Sequence variants of a minibinder against a bacterial glutaredoxin domain-containing protein

The surface covered by the binder, on a bacterial glutaredoxin domain-containing protein, was a patch of helix and loop in which a proline and a phenylalanine lay among charged and polar residues. All structures and changes in binding described here were computed from modelled interfaces, and none was measured.

Target sequence: MAKLENHVLYWRPTCPFCVRVVNYLDEHGIECDMRNVLEDPTAYDDLVVIGGKRQIPCLVIEGRALYESSDIIEHCAQHA

Starting binder, 66 residues: RRFEFFSAEALESMTEGEFDEALERLLESRDVSANQVRYFMAIWDAYQKGNLSAEDAEARFERLLA

Folding the sequences together gives this model.
Amino acid sequence: MAKLENHVLYWRPTCPFCVRVVNYLDEHGIECDMRNVLEDPTAYDDLVVIGGKRQIPCLVIEGRALYESSDIIEHCAQHA
Amino acid sequence: RRFEFFSAEALESMTEGEFDEALERLLESRDVSANQVRYFMAIWDAYQKGNLSAEDAEARFERLLA
């Protein structure tokens, strides 16, 4: 089991691209902090400040936003 | 209205986030059912992999919305 420190995944369970990312993490035993935008009322506001847009999934890495589910998965595969 | 989100021209400049937003709007308007989402995702995936042209993807989306 590998935890990616200083990584925060912004996601929504009803978003199929987000589910792809979460399923990848689960299948490979990778952990990171997670913010579900449906349950966390400040998550979108924070995401706009960090990355400039409300798009999810977004992996925030040391305060920098990485968008696009395939790029997020590739990053996690390289750094886990 | 129902074809403007997934025209070949729109797809050529569309991000994953824009596709998700368009699909979410169609679910809210009930133009797309939850059961259809997997077909939309499959078409998008084939287009992104280069297995469908933008025009072929448009035609497939139009069929789903018909």

In the starting model, target Phe17 was surrounded by binder Glu16, Phe19 and Asp20 from helix 2 and Met41 and Trp44 from helix 3. Salt bridges joined binder Asp20 and Glu24 to target Arg12, and binder Asp45 to target Arg20. Each variant was made from the best design so far, called the incumbent, and compared with it. All edits were to the binder.

1. Aspartate 20 to glutamate was combined with valine 37 to arginine. Asp20 had paired with target Arg12 and rested against Phe17, whereas Val37, in helix 3, had no steady contact. The variant was a poorer predicted binder and could not be placed reliably on the target. Either longer side chain may have crowded the interface.

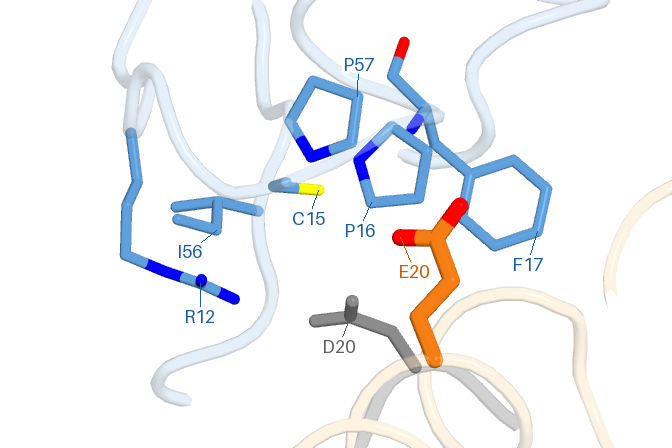
Aspartate 20 to glutamate, overlaid on the earlier pose, with the old side chain gray, the new one orange and target residues, including Arg12 and Phe17, blue. Here and below, any dashes link polar atoms that lie close in one sampled model; the text follows the consensus of the predictions, so the two can differ.

2. The edits were threonine 15 to lysine, aspartate 20 to valine and methionine 41 to isoleucine. Loop residue Thr15 had brushed target Gln55 and Glu68, Asp20 had engaged Arg12 and Phe17, and Met41 had lain against Pro16 and Phe17. A predicted loss followed, with no dependable binding geometry. The branched valine and isoleucine may have fitted poorly around target Phe17, although no edit was isolated.

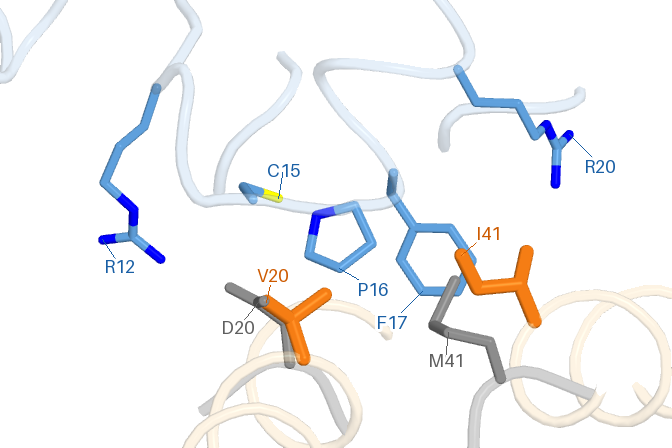
Aspartate 20 to valine and methionine 41 to isoleucine, with target Arg12, Pro16 and Phe17.

3. This variant carried glutamate 16 to lysine, methionine 41 to histidine and tryptophan 44 to isoleucine. All the original residues had touched target Phe17, and Glu16 had also hydrogen-bonded to the backbone and side chain of target Ser69. The combination was predicted to be damaging. No convincing complex emerged, plausibly because the nonpolar cover over Phe17 shrank and lysine could not accept glutamate's hydrogen bonds.

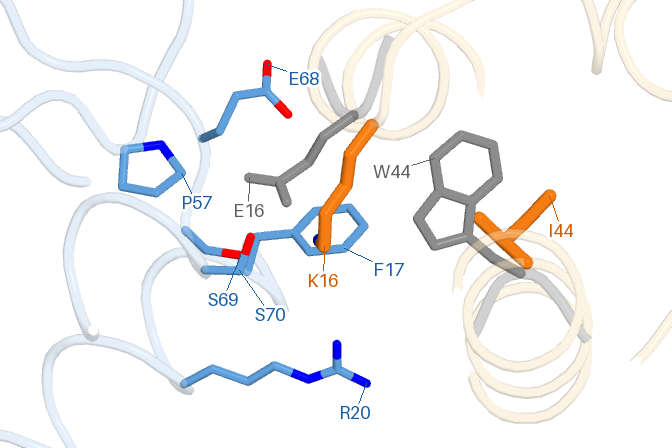
Glutamate 16 to lysine and tryptophan 44 to isoleucine, overlaid on the earlier pose beside target Phe17, Glu68 and Ser69.

4. Aspartate 20 to methionine, made alone, replaced the residue that met target Arg12 and Phe17. The result was a predicted loss, and the binder's placement became uncertain. Either the missing charge or the added length could have been responsible.

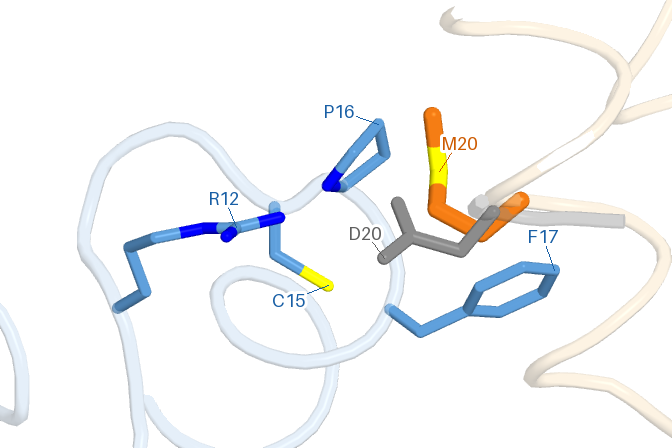
Aspartate 20 to methionine, with target Arg12, Cys15, Pro16 and Phe17.

5. Aspartate 20 to glycine removed the same side chain from beside target Arg12 and Phe17. This variant was a better predicted binder and became the incumbent. Gly20 only grazed target Pro16 and Phe17, but binder Glu24 now packed against and hydrogen-bonded to target Thr14, and binder Val37 reached Pro16. Removing the side chain probably let the helices settle closer, which suggested that bulk, more than lost charge, had counted against methionine.

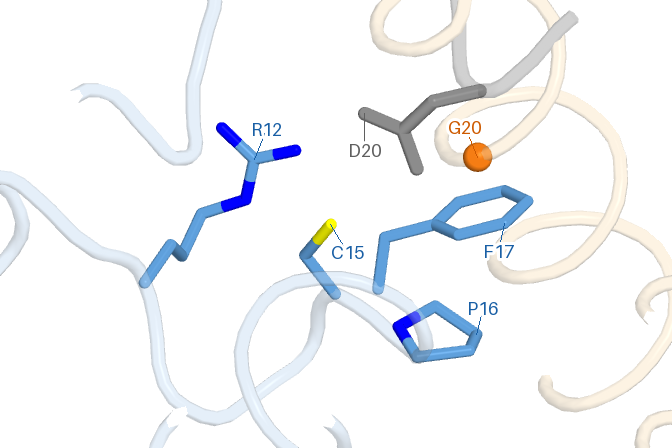
Aspartate 20 to glycine, with target Arg12, Cys15, Pro16 and Phe17.

6. Glutamate 16 to leucine, glycine 17 to serine and aspartate 45 to serine were made together. Glu16 had hydrogen-bonded to target Ser69, Gly17 had lightly touched Gln55 and Ile56, and Asp45 had paired with Arg20. The predicted loss was large, and no reliable arrangement was found. Removal of polar anchors from both helices was a likely cause, though crowding at binder position 17 was also possible.

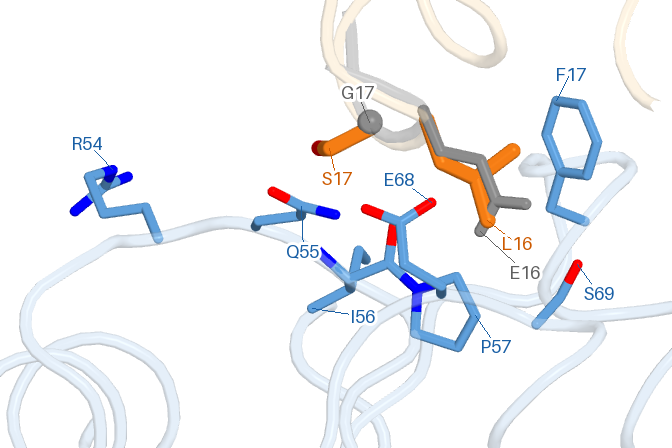
Glutamate 16 to leucine and glycine 17 to serine, overlaid on the earlier pose near target Gln55, Ile56 and Ser69.

7. Glycine 20 to asparagine was paired with glutamate 21 to arginine. Gly20 had made slight contact with target Pro16 and Phe17, and its helix neighbour Glu21 with Arg12. The pair was predicted to be severely damaging, leaving the binding mode unresolved. Asparagine may have refilled the space freed by glycine, while the new arginine may have repelled target Arg12.

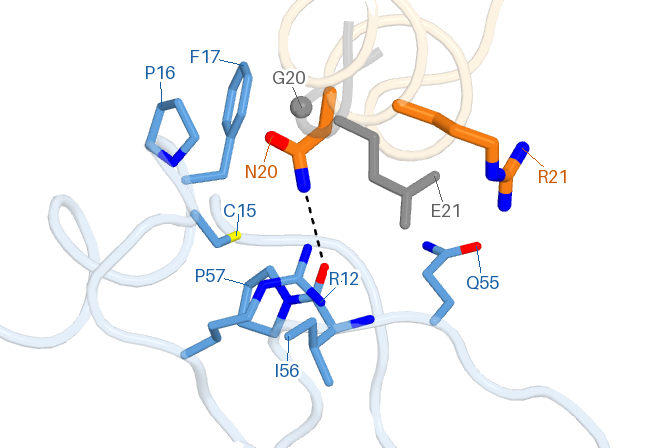
Glycine 20 to asparagine and glutamate 21 to arginine, with target Arg12, Pro16 and Phe17.

8. Helix 2 received glycine 20 to histidine, arginine 25 to glutamate and serine 29 to aspartate. Gly20 had skimmed target Pro16 and Phe17, and the others had no lasting contact. The variant was a much poorer predicted binder, without a well-defined position on the target. A ring crowding position 20 was the simplest explanation, but the added negative charge could have contributed.

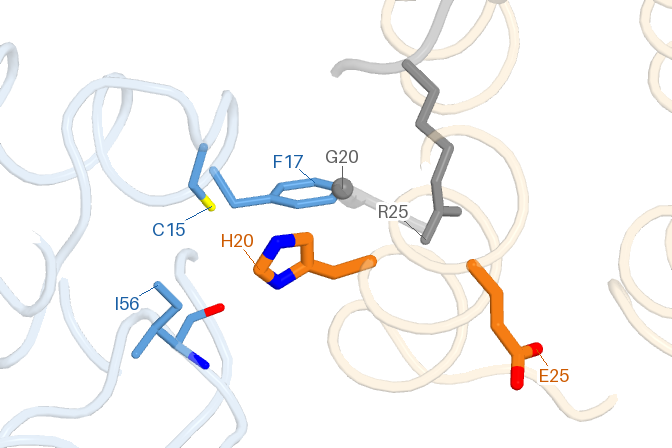
Glycine 20 to histidine and arginine 25 to glutamate, with target Cys15, Phe17 and Ile56.

9. Glycine 20 to asparagine recurred with glutamine 48 to lysine and aspartate 56 to glutamate. Gly20 had lain near target Pro16 and Phe17, Gln48 in helix 3 had brushed Glu68, and Asp56 in helix 4 had no regular target partner. The outcome was a predicted loss. Asn20 packed against target Cys15 and Phe17 and hydrogen-bonded to the Ile56 backbone, while Lys48 and Glu56 made no steady contact. The new contacts perhaps failed to compensate for the close fit that glycine allowed.

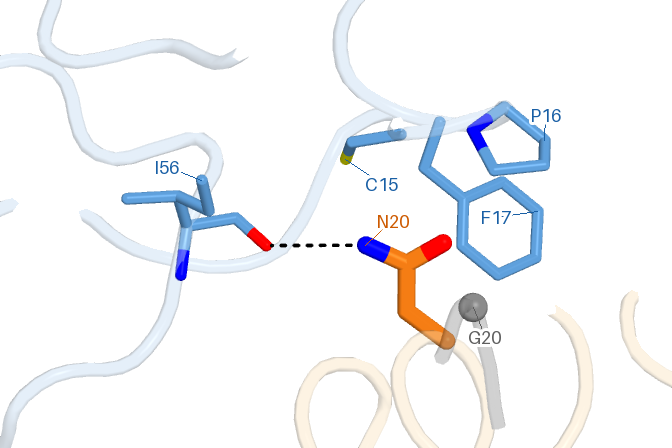
Glycine 20 to asparagine, with target Cys15, Pro16, Phe17 and Ile56.

10. Threonine 15 to asparagine accompanied glutamine 48 to arginine and aspartate 56 to glutamate. Thr15 had just reached target Gln55, Gln48 had grazed Glu68, and Asp56 had no steady contact. There was a predicted gain, and all three edits were carried forward. Asn15 packed against target Gln55, Arg48 formed a salt bridge with target Glu68, and binder Glu21 gained one with target Arg12. Glu56 remained unengaged. Better charge pairing around the hydrophobic centre probably helped, but no single edit could be credited.

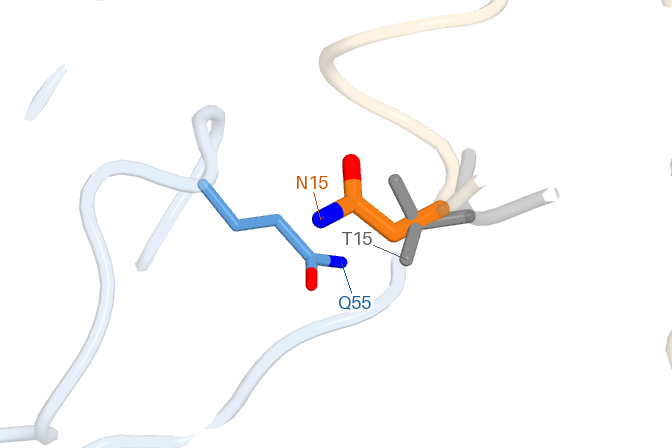
Threonine 15 to asparagine, with target Gln55.

11. Glutamate 16 to arginine reversed the charge of a residue that had touched target Phe17, hydrogen-bonded to Ser69 and sat close to the similarly charged Glu68. A large predicted loss resulted, with no trustworthy model of the complex. Fitting this site and accepting hydrogen bonds from Ser69 apparently mattered more than relieving repulsion from Glu68.

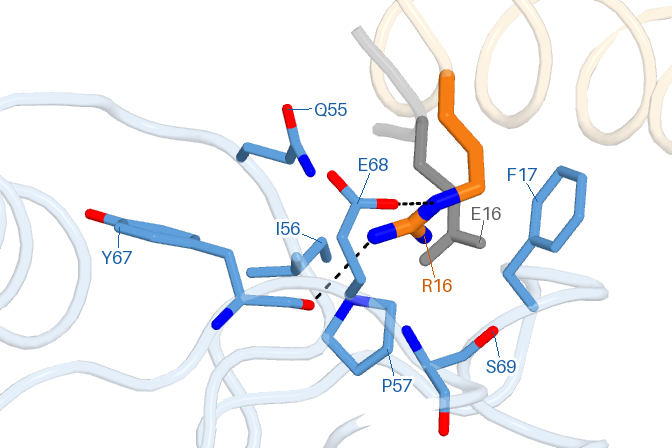
Glutamate 16 to arginine, with target Phe17, Glu68 and Ser69.

12. Tyrosine 39 to glutamate altered a helix 3 residue with no persistent target contact. The edit was predicted to be tolerated, leaving binding about the same, and the incumbent was retained. Glu39 likewise stayed clear of the target, consistent with a position outside the interface.

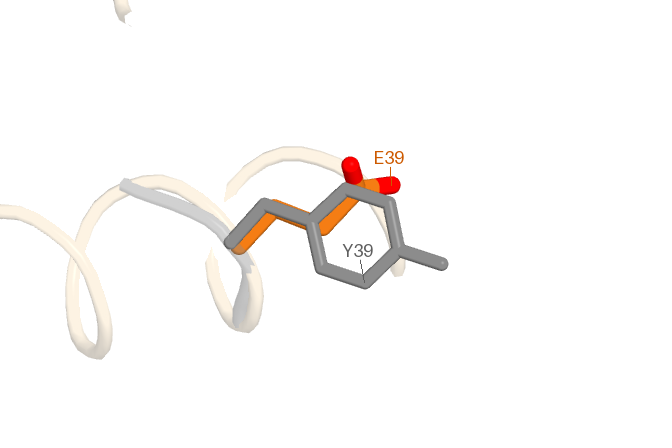
Tyrosine 39 to glutamate, with no target residue near enough to be drawn.

13. The edits were glutamate 16 to histidine, glutamate 21 to tryptophan and arginine 48 to valine. Glu16 had hydrogen-bonded to target Ser69, while Glu21 and Arg48 had formed salt bridges with target Arg12 and Glu68, respectively. This was a far poorer predicted binder. It could not be positioned with confidence, probably because the replacements were ill suited to those polar interactions.

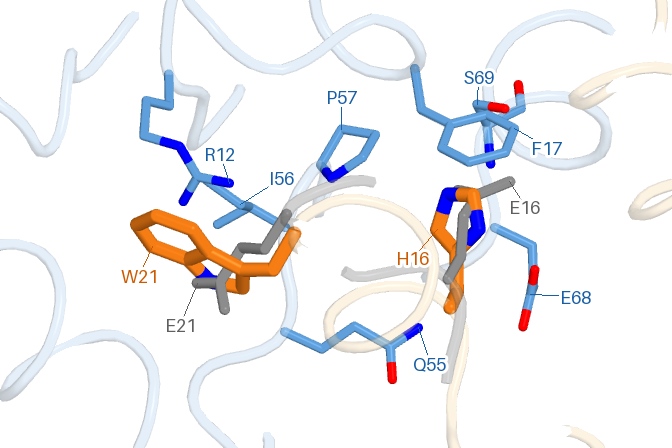
Glutamate 16 to histidine and glutamate 21 to tryptophan, with target Arg12, Glu68 and Ser69.

14. Glycine 17 to methionine was combined with aspartate 45 to tryptophan and arginine 48 to leucine. Gly17 had made glancing contact with target Arg12, Gln55 and Ile56, Asp45 had paired with Arg20, and Arg48 with Glu68. The set was predicted to be damaging. Even so, Met17 lay against target Arg54, Gln55 and Ile56, and Leu48 against Glu68. Trp45 touched target Phe17, Arg20 and Ser70 and hydrogen-bonded to Ser69. Binder Lys49 gained a salt bridge to target Glu74, while binder Met41 lost contact with Arg20. The added packing seemingly did not repay the loss of the original charge pairs.

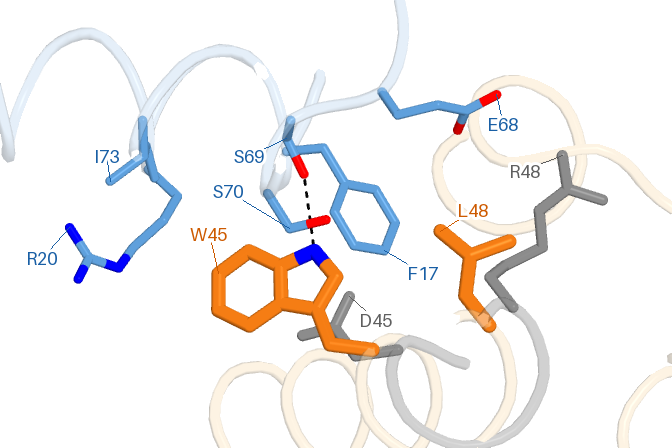
Aspartate 45 to tryptophan and arginine 48 to leucine, with target Phe17, Arg20, Glu68 and Ser69.

15. This variant carried asparagine 15 to isoleucine, leucine 23 to valine and glutamate 24 to threonine. Asn15 had rested on target Gln55 and Leu23, in helix 2, on Phe17, while Glu24 had engaged target Arg12, Thr14 and Cys15. The predicted loss was large, with no clear binding mode. Valine and threonine may have been too short to preserve those contacts, and both are less favorable in helices.

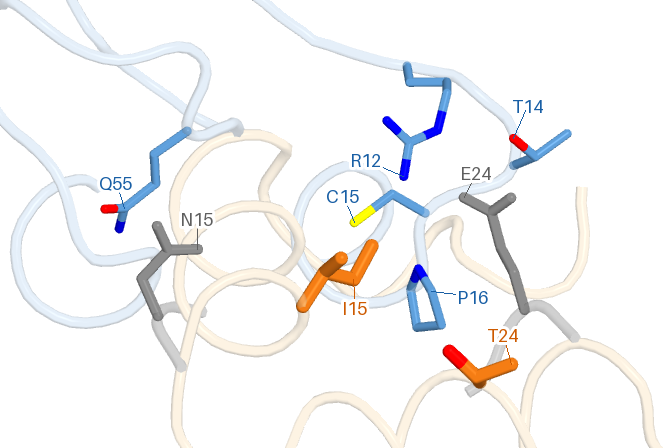
Glutamate 24 to threonine and asparagine 15 to isoleucine, overlaid on the earlier pose near target Arg12, Thr14 and Gln55.

16. Asparagine 15 to phenylalanine came with phenylalanine 19 to asparagine and leucine 23 to alanine. Asn15 had contacted target Gln55, and both Phe19 and Leu23 had leaned on target Phe17. Together the edits were predicted to be highly damaging. The complex became ill defined, plausibly because part of the hydrophobic wall around Phe17 had been removed.

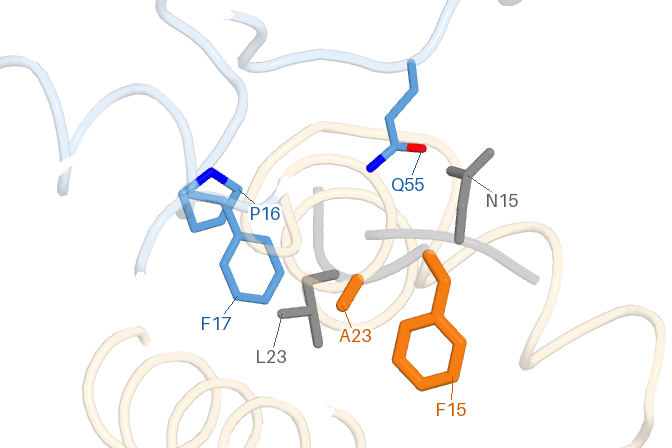
Asparagine 15 to phenylalanine and leucine 23 to alanine, overlaid on the earlier pose beside target Pro16, Phe17 and Gln55.

17. Arginine 1 to serine and arginine 30 to glycine changed loop residues that had no steady contact with the target. The pair was predicted to be advantageous, and the variant became the incumbent. Neither new residue engaged the target, so the contacts did not explain the result.

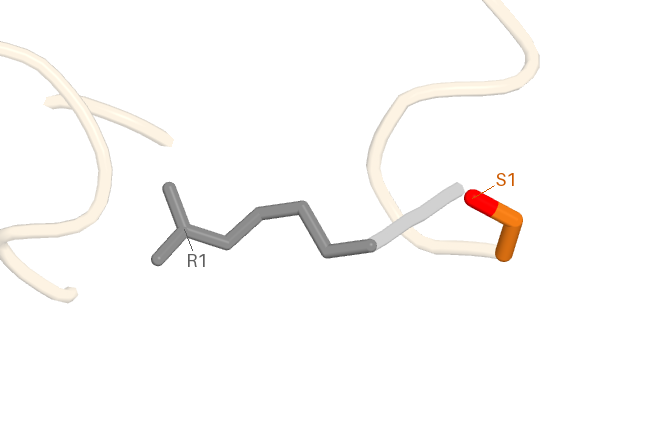
Arginine 1 to serine, with the old binder overlaid on the new pose and no target residue near enough to be drawn.

18. Glycine 20 to arginine replaced a residue that had only skimmed target Cys15, Pro16 and Phe17. The variant was a much poorer predicted binder and had no reliable placement. As with other side chains at this position, lack of room was the likely cause, perhaps compounded by repulsion from target Arg12.

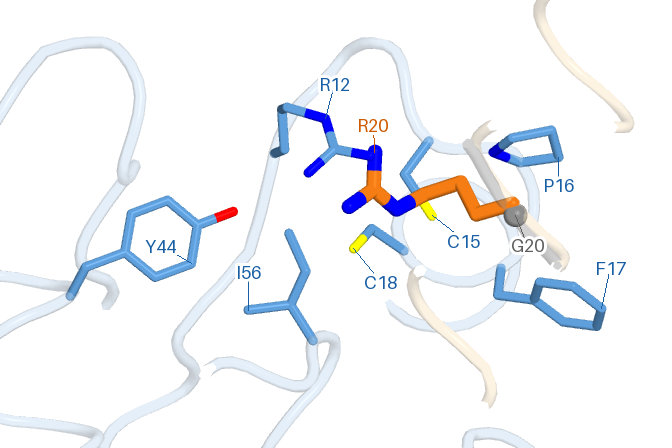
Glycine 20 to arginine, overlaid on the earlier pose among target Arg12, Cys15, Pro16 and Phe17.

The best design was variant 17, a far better predicted binder than the starting design, with a confidently modelled interface. It retained arginine 1 to serine, threonine 15 to asparagine, aspartate 20 to glycine, arginine 30 to glycine, glutamine 48 to arginine and aspartate 56 to glutamate.

Final sequence: SRFEFFSAEALESMNEGEFGEALERLLESGDVSANQVRYFMAIWDAYRKGNLSAEEAEARFERLLA

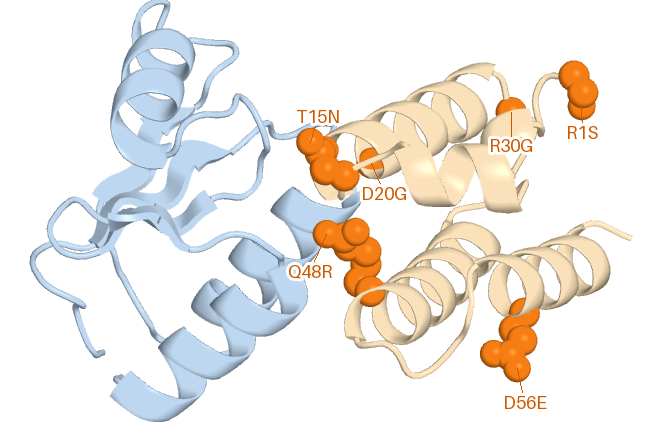
The final complex, with the target pale blue, the binder pale orange and side chains that differ from the start as orange spheres.

Overall, the predictions favored a binder that enclosed target Pro16 and Phe17 with nonpolar side chains, here Phe19, Leu23, Val37, Met41 and Trp44, and left room beside them with glycine at position 20. They also favored a hydrogen-bond acceptor, binder Glu16, facing target Ser69, despite the nearby Glu68. Positions 16 and 20 were supported by single edits, whereas the other interface preferences rested on modelled contacts and combined edits.

Around this centre, the favored pattern was complementary charge: binder Glu21 and Glu24 against target Arg12, binder Asp45 against target Arg20, and binder Arg48 against target Glu68. Glu24 also hydrogen-bonded to target Thr14, and binder Asn15 lay against target Gln55. The predictions disfavored variants that put a side chain at position 20, replaced Glu16, thinned the cover over target Phe17, or exchanged salt bridges for hydrophobic bulk, even when that bulk made new contacts.